Biochemist: The target is the arsenical resistance operon repressor, a bacterial protein; the sequence shown may be one domain of it.

Target sequence: MDNTSCIRQQADIKQINRCKERVSELHGSFDYLSNGLELAGNNVRLKILFLIYEEKRLCVCDLSDILGMTISAISQHLRKLKDRKLIETEREAQTIFYSLTKEYEKMLEPFFKILDDNKILETI

Starting binder, a 63-residue minibinder: SKRELLRAYLRAFATWWNELIDGGGDDEDEDADEAAEAARMAIVRSAMEEMPTNWSRLQRALS

Co-folded model of the target and the binder:
Amino acid sequence: MDNTSCIRQQADIKQINRCKERVSELHGSFDYLSNGLELAGNNVRLKILFLIYEEKRLCVCDLSDILGMTISAISQHLRKLKDRKLIETEREAQTIFYSLTKEYEKMLEPFFKILDDNKILETI
Amino acid sequence: SKRELLRAYLRAFATWWNELIDGGGDDEDEDADEAAEAARMAIVRSAMEEMPTNWSRLQRALS
């Protein structure tokens, strides 16, 4: 596999840091729900979808910086999600952005509200 | 109860996720049987139909 180059015009450091903090704050919720529901795979794909949901679109460089993973690892997850039509791409200049498809954004929104709401999670 | 409604929603979500994202075909298994995929997608569609109902009931119970 070639290392798909990550091309973006300029990193948005404030956005990246905000996203890192959000994932860190929700770390327990991601693990609790993934393990408690026996979700297939690991929670990285769930985190990718959550980040794209909150930020509307992100490129692979952004996701790599936020999640602390290699471009290659992120790209493999993105390919799986795109093949299943959960995400779609938009090319802007030389940057490829990923966003949620209309088909599945509605399905994911309630789950992300549960994940982000401590009072709902305490009901479990 | 709120707990029962939440569990019903989450169980449907888990079914959808497991069949759609990680329980179905892998990139390395490109020759997946069309009949098997159709059956899997029927399960996904059924879970997708159930989730909005469960969510609406949960939202009402939480308000």

Every structure and every outcome we discuss is computed by a model, not measured, so whether any of these designs really binds is unknown. Trial 1 is N54A, in helix 2 of the binder. If the binder carried N54A, would its binding to the target get stronger?

Structural biologist: Yes, it is predicted to get much stronger, so N54A is carried forward and this design becomes the parent. The contacts don't explain the gain. Neither N54 nor A54 has a steady contact with the target, and two contacts elsewhere disappear: the binder's W17 loses a side-chain H-bond to the backbone of target A40, and D22 loses its salt bridge with target K80. One possible reason is that alanine favors a helix more than asparagine does, which would steady the binder itself.

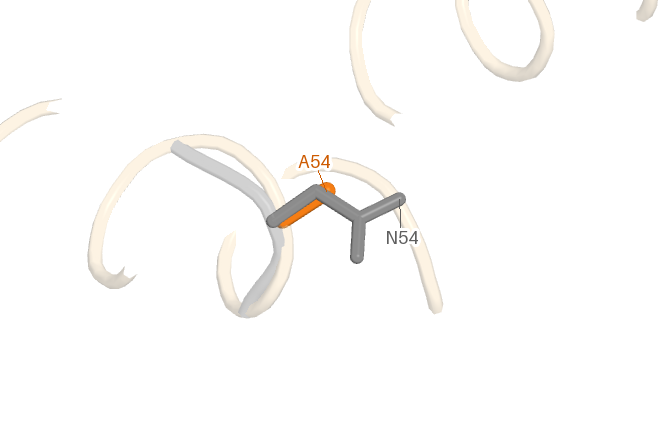
Close-up of N54A, with the old side chain in gray and the new one in orange; target residues are blue in these views, but none is close enough to be drawn here. Only one of the repeated predictions is pictured each time, with dashes for its possible hydrogen bonds; some don't hold up in repeat predictions, and the text doesn't count them.

Biochemist: Trial 2 joins a helix 1 mutation to a loop mutation, L6H + G25Y. Were the binder to carry both, how would it fare against the target relative to the parent?

Structural biologist: Likely far worse than the parent, by the model's estimate, so the parent stays. In the parent, L6 sits against I114, I120, T123 and I124 of the target, a mostly greasy patch. G25 only grazes K80 and R84. The model can't place the double mutant reliably, so its new contacts are unknown. Polar histidine probably suits that patch less well than leucine, but G25Y came along with it, and this trial can't divide the blame.

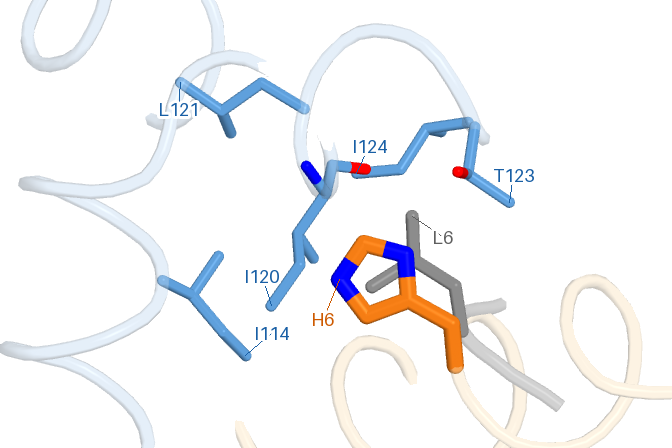
Close-up of L6H, with target residues I114, I120, L121, T123 and I124 drawn.

Biochemist: Trial 3 is G23K + M48F, one mutation near the end of helix 1 and one in helix 2. True or false: this variant would outperform the parent in binding the target.

Structural biologist: False; it is predicted to underperform by a wide margin, and the parent is kept. G23 makes a backbone H-bond to target R84, while M48 lies against Y104 and M107. With both changed, the model finds no pose it trusts. Lysine would bring a positive charge close to R84, which is also positive, and that may be part of the trouble. What M48F contributes is unclear.

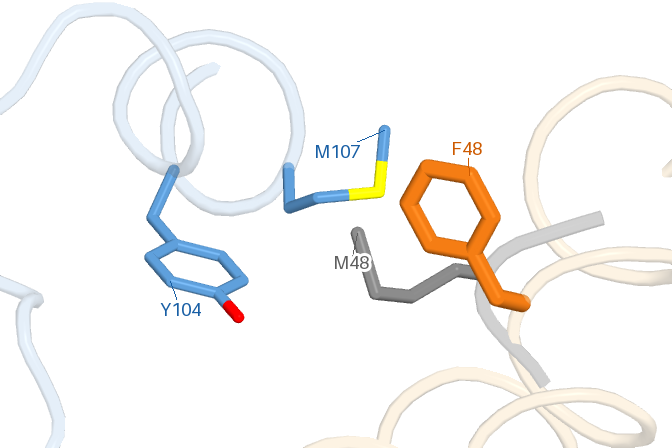
Close-up of M48F, the variant laid onto the earlier design's pose, with target residues Y104 and M107 drawn.

Biochemist: Trial 4 goes back to position 6 with a single mutation. If the binder carried L6R, would its binding to the target get stronger?

Structural biologist: No, it is expected to weaken greatly instead, so L6 remains. The leucine's neighbors on the target are still I114, I120, T123 and I124, and the arginine variant gets no dependable pose. The likely reason is that a long, charged side chain is a poor match for a patch made mostly of isoleucines. Here nothing else changed, so the loss belongs to position 6.

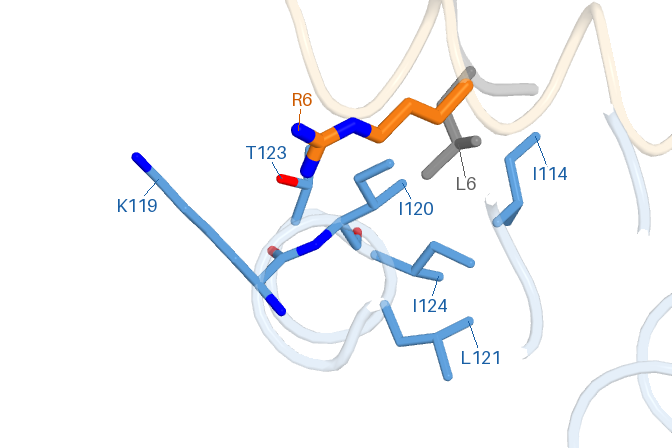
Close-up of L6R, the variant laid onto the earlier design's pose, with target residues I114, K119, I120, L121, T123 and I124 drawn.

Biochemist: Trial 5 is L20A + E34D, in helix 1 and helix 2. Were the binder to carry both, how would it fare relative to the parent?

Structural biologist: Likely much worse than the parent, according to the prediction, and neither mutation is kept. L20 rests its side chain on target Y104, and its backbone H-bonds to R84. E34 has no steady contact with the target. The double mutant can't be placed with confidence. Alanine is smaller and would give up much of the greasy surface offered to Y104, which makes L20A the natural suspect, though the pair was never separated.

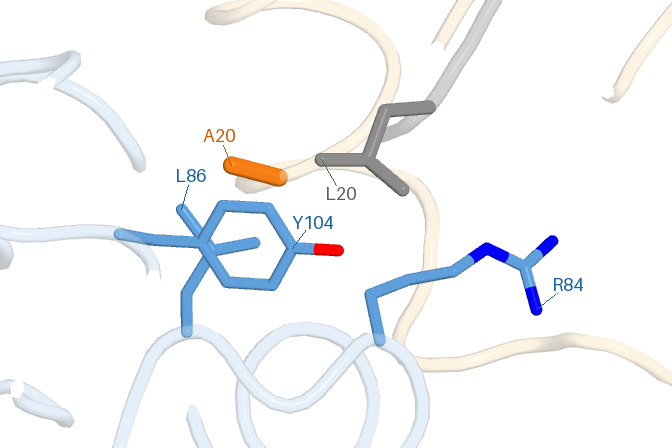
Close-up of L20A, the variant laid onto the earlier design's pose, with target residues R84, L86 and Y104 drawn.

Biochemist: Trial 6 tests position 23 alone. True or false: the G23R variant would outperform the parent in binding the target.

Structural biologist: False; the model has it falling far behind, and G23 stays. The glycine's backbone H-bond to target R84 is what the parent has here, and with arginine no trustworthy pose emerges. As with lysine, the new side chain is bulky and positive beside a positive target residue, so crowding or repulsion is a reasonable inference. This time a single mutation carries the whole loss.

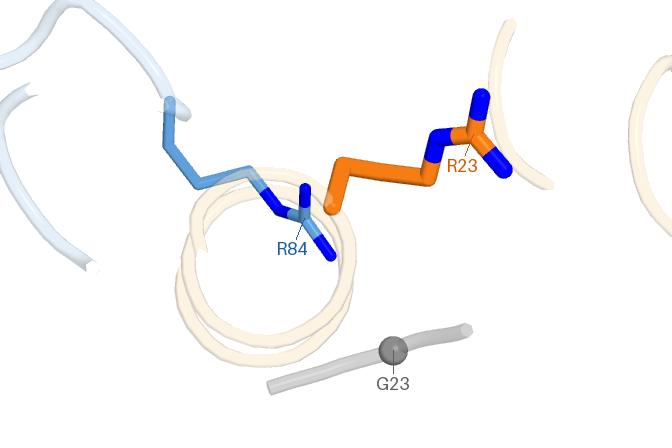
Close-up of G23R, the variant laid onto the earlier design's pose, with target residue R84 drawn.

Biochemist: Trial 7 puts a large aromatic at position 6. If the binder carried L6W, would its binding to the target get stronger?

Structural biologist: No, it is predicted to weaken, though less drastically than with L6R, and the parent is unchanged. This variant does get a pose. W6 keeps its contact with target I120 and I124 but loses I114 and T123. So greasy character alone doesn't seem to be enough; tryptophan is probably too big to settle where leucine does.

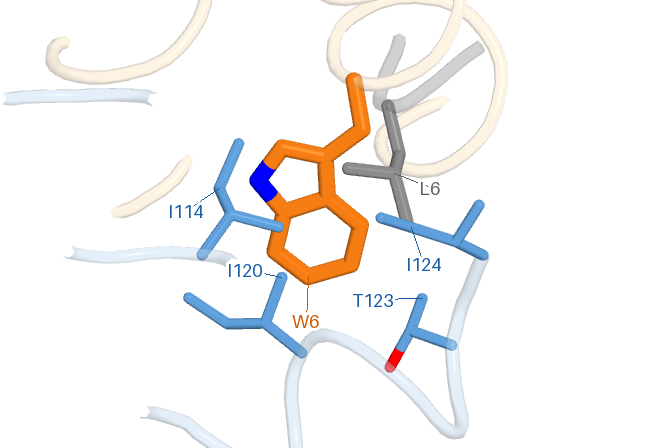
Close-up of L6W, with target residues I114, I120, T123 and I124 drawn.

Biochemist: Trial 8 is A14S + L58F, in helix 1 and helix 2. Were the binder to carry both, how would it fare relative to the parent?

Structural biologist: Likely better than the parent, in the model's view, so both mutations are carried forward and the parent now holds N54A, A14S and L58F. A14 only brushed target L37 and L39; S14 makes a side-chain H-bond to the backbone of L37. L58 grazed I114, whereas F58 lies against I120. Elsewhere, L10 gains I124, Y9 loses F111 and L62 loses I120. A new polar contact and a larger greasy one may both help, but the trial can't say which matters more.

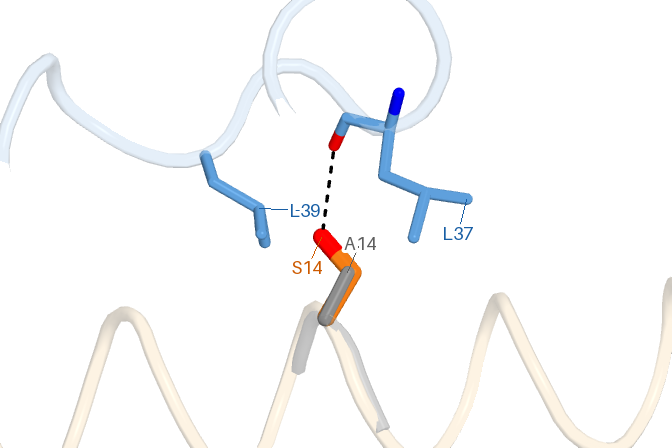
Close-up of A14S, with target residues L37 and L39 drawn.

Biochemist: Trial 9 is in the loop. True or false: the G25P variant would outperform the new parent in binding the target.

Structural biologist: False; the two are predicted to tie, and the parent is kept. G25 grazes target K80, and P25 grazes R84 instead, while G23 picks up a backbone H-bond to R84. With so little contact at position 25 either way, a small effect is unsurprising.

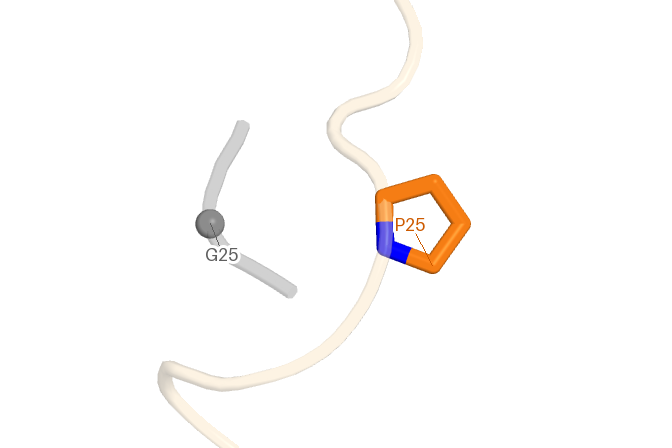
Close-up of G25P, the old binder laid onto the new pose, with no target residue close enough to be drawn.

Biochemist: Trial 10 swaps one aromatic for another in helix 2. If the binder carried W55F, would its binding to the target get stronger?

Structural biologist: No, it is predicted to become much weaker, so W55 stays. The tryptophan lies against P110, K113 and I114 of the target, and the phenylalanine variant has no reliable pose. Phenylalanine is still aromatic but smaller, so the inference is that this spot needs tryptophan's full size.

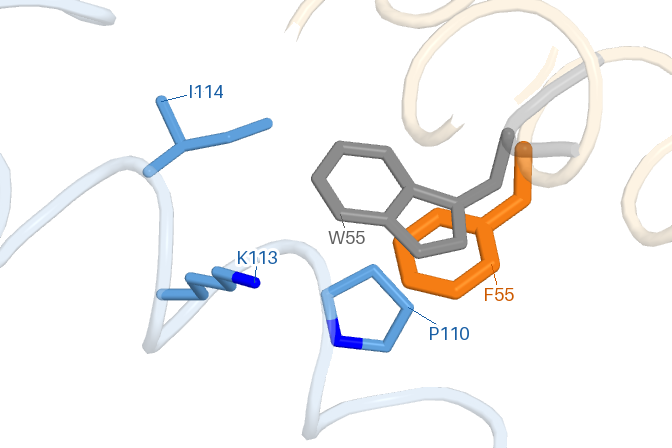
Close-up of W55F, the variant laid onto the earlier design's pose, with target residues P110, K113 and I114 drawn.

Biochemist: Trial 11 is L10Y, in helix 1. Were the binder to carry it, how would it fare relative to the parent?

Structural biologist: Likely far worse than the parent, the model suggests, and L10 is retained. That leucine touches L37, F111, I114 and I124, all greasy target residues. Tyrosine is larger and brings a polar hydroxyl, either of which could upset the fit; the variant isn't placed confidently enough to tell.

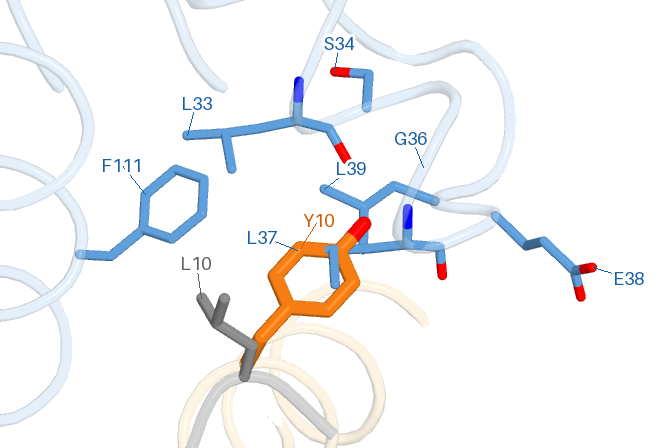
Close-up of L10Y, the variant laid onto the earlier design's pose, with target residues L33, S34, G36, L37, E38, L39 and F111 drawn.

Biochemist: Trial 12 is near the start of helix 1. True or false: the K2M variant would outperform the parent in binding the target.

Structural biologist: False; it is predicted to do far worse, and the parent stands. The contacts don't account for a loss this large. K2 only grazes target T123, and the methionine variant has no dependable pose. The mutation does remove a positive charge, but nothing here shows that this is the cause.

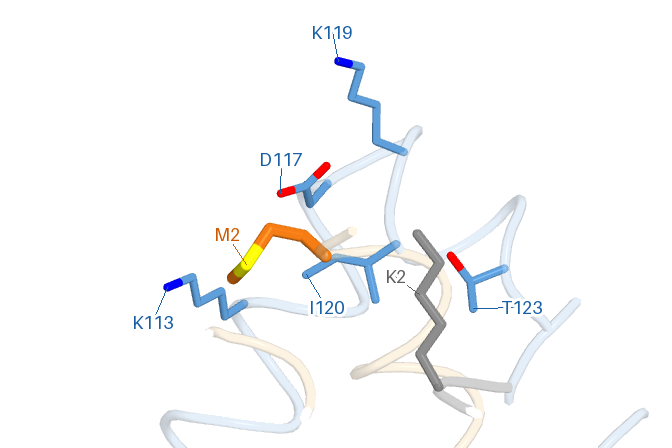
Close-up of K2M, the variant laid onto the earlier design's pose, with target residues K113, D117, K119, I120 and T123 drawn.

Biochemist: Trial 13 is F13L + D26E, in helix 1 and the loop. If the binder carried both, would its binding to the target get stronger?

Structural biologist: No, the prediction is that it weakens severely, so neither is adopted. F13 sits against L108 and F111 of the target, while D26 merely grazes K80. The pair has no confident placement. Leucine lacks the aromatic ring that F13 offers F111, and D26E keeps the same charge, so F13L looks the likelier culprit, without proof.

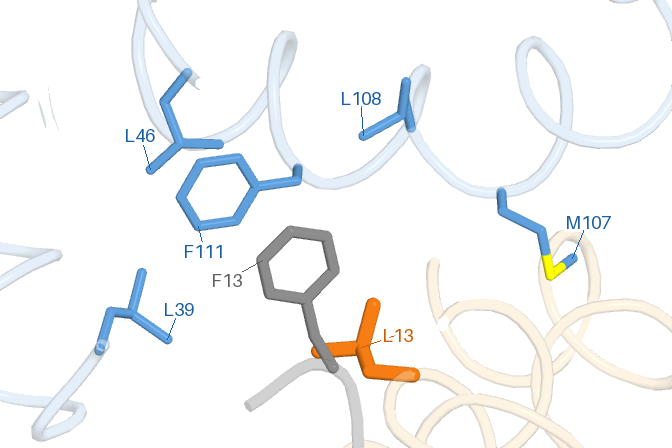
Close-up of F13L, the variant laid onto the earlier design's pose, with target residues L39, L46, M107, L108 and F111 drawn.

Biochemist: Trial 14 brings back the loop proline with a helix 1 mutation: T15I + G25P. Were the binder to carry both, how would it fare relative to the parent?

Structural biologist: Likely on par with the parent, as modelled, and the parent stays as it is. Position 15 has no steady contact with the target as threonine or as isoleucine, and P25 again just grazes R84 where G25 grazed K80. Neither residue seems to have much to gain or lose at the interface.

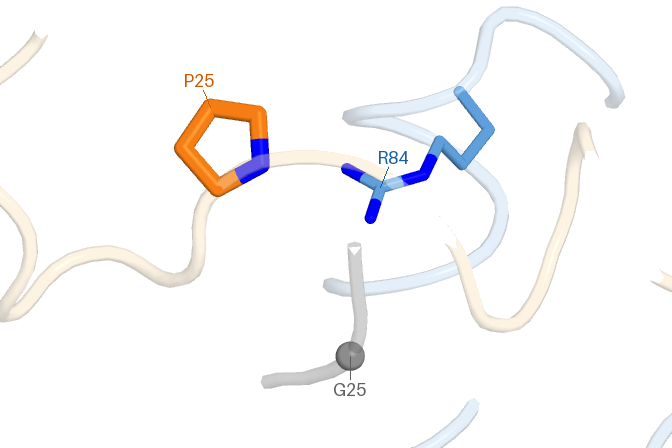
Close-up of G25P, the old binder laid onto the new pose, with target residue R84 drawn.

Biochemist: Trial 15 keeps the charge but changes the side chain. True or false: the R3K variant would outperform the parent in binding the target.

Structural biologist: False; a tie is predicted, and R3 is kept. The arginine's side chain H-bonds to the backbone of target T123. K3 loses that bond and only brushes T123 and I124, while G23 gains a backbone H-bond to R84. The H-bond from position 3 therefore appears dispensable, perhaps because the positive charge is preserved.

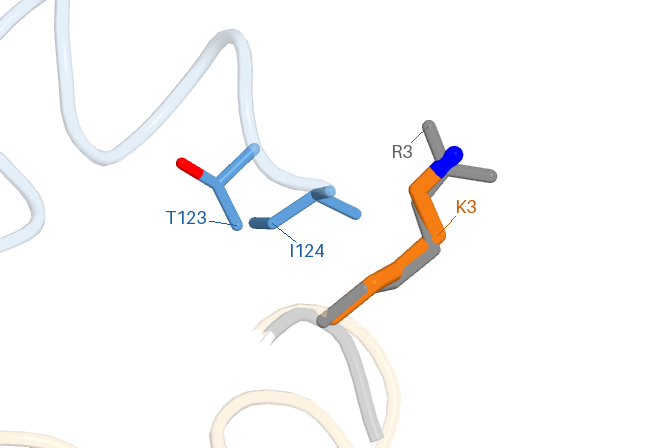
Close-up of R3K, with target residues T123 and I124 drawn.

Biochemist: Trial 16 is W17D, in helix 1. If the binder carried it, would its binding to the target get stronger?

Structural biologist: No, it is predicted to weaken dramatically, and the parent is unchanged. W17 covers L39, R45, L46 and L49 on the target, and the aspartate variant has no pose the model trusts. A small charged side chain can't replace a large aromatic one against three leucines, which is the probable reason.

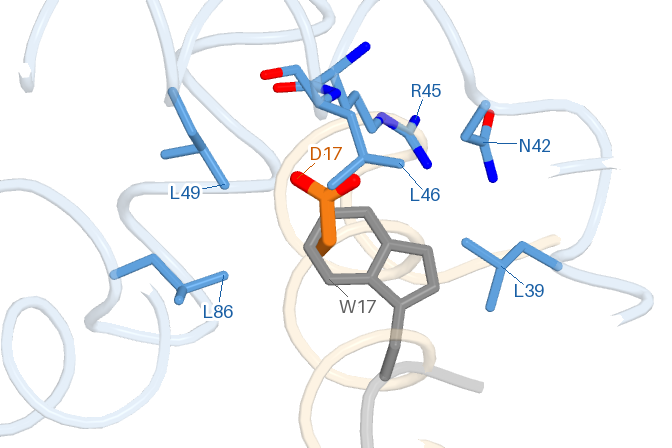
Close-up of W17D, the variant laid onto the earlier design's pose, with target residues L39, N42, R45, L46, L49 and L86 drawn.

Biochemist: Which design ends up as the overall best?

Structural biologist: The parent from trial 8, which carries N54A + A14S + L58F. It is predicted to bind far better than the starting design.

Final binder: SKRELLRAYLRAFSTWWNELIDGGGDDEDEDADEAAEAARMAIVRSAMEEMPTAWSRFQRALS

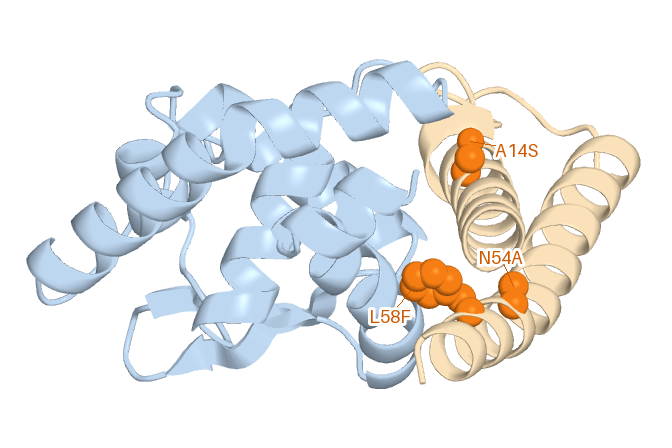
The whole final complex, target in pale blue and binder in pale orange, with the side chains that differ from the start shown as orange spheres.

Biochemist: So what does this target want from a binder?

Structural biologist: The predictions favor a greasy, closely fitted helix 1. Position 6 wants leucine, set against I114, I120, T123 and I124: arginine and tryptophan both lose, and histidine loses in company with G25Y. L10 is favored over tyrosine, and W17 over aspartate. L20 and F13 also look worth keeping, though each was changed only alongside another residue.

In helix 2, W55 should keep its full size against P110, K113 and I114. F58 on I120 and S14 on the backbone of L37 are favored as a pair, with their separate shares unknown.

Biochemist: And what should a designer avoid?

Structural biologist: Avoid a bulky positive side chain at position 23, beside the target's R84: arginine fails alone, and lysine fails together with M48F. Leave K2 alone too, even though its contacts don't explain why. There is more freedom at R3, which tolerates lysine, and at G25, which tolerates proline. T15 accepts isoleucine when G25P is present. Finally, N54A is a reminder that a residue with no steady target contact can still matter a great deal to the prediction.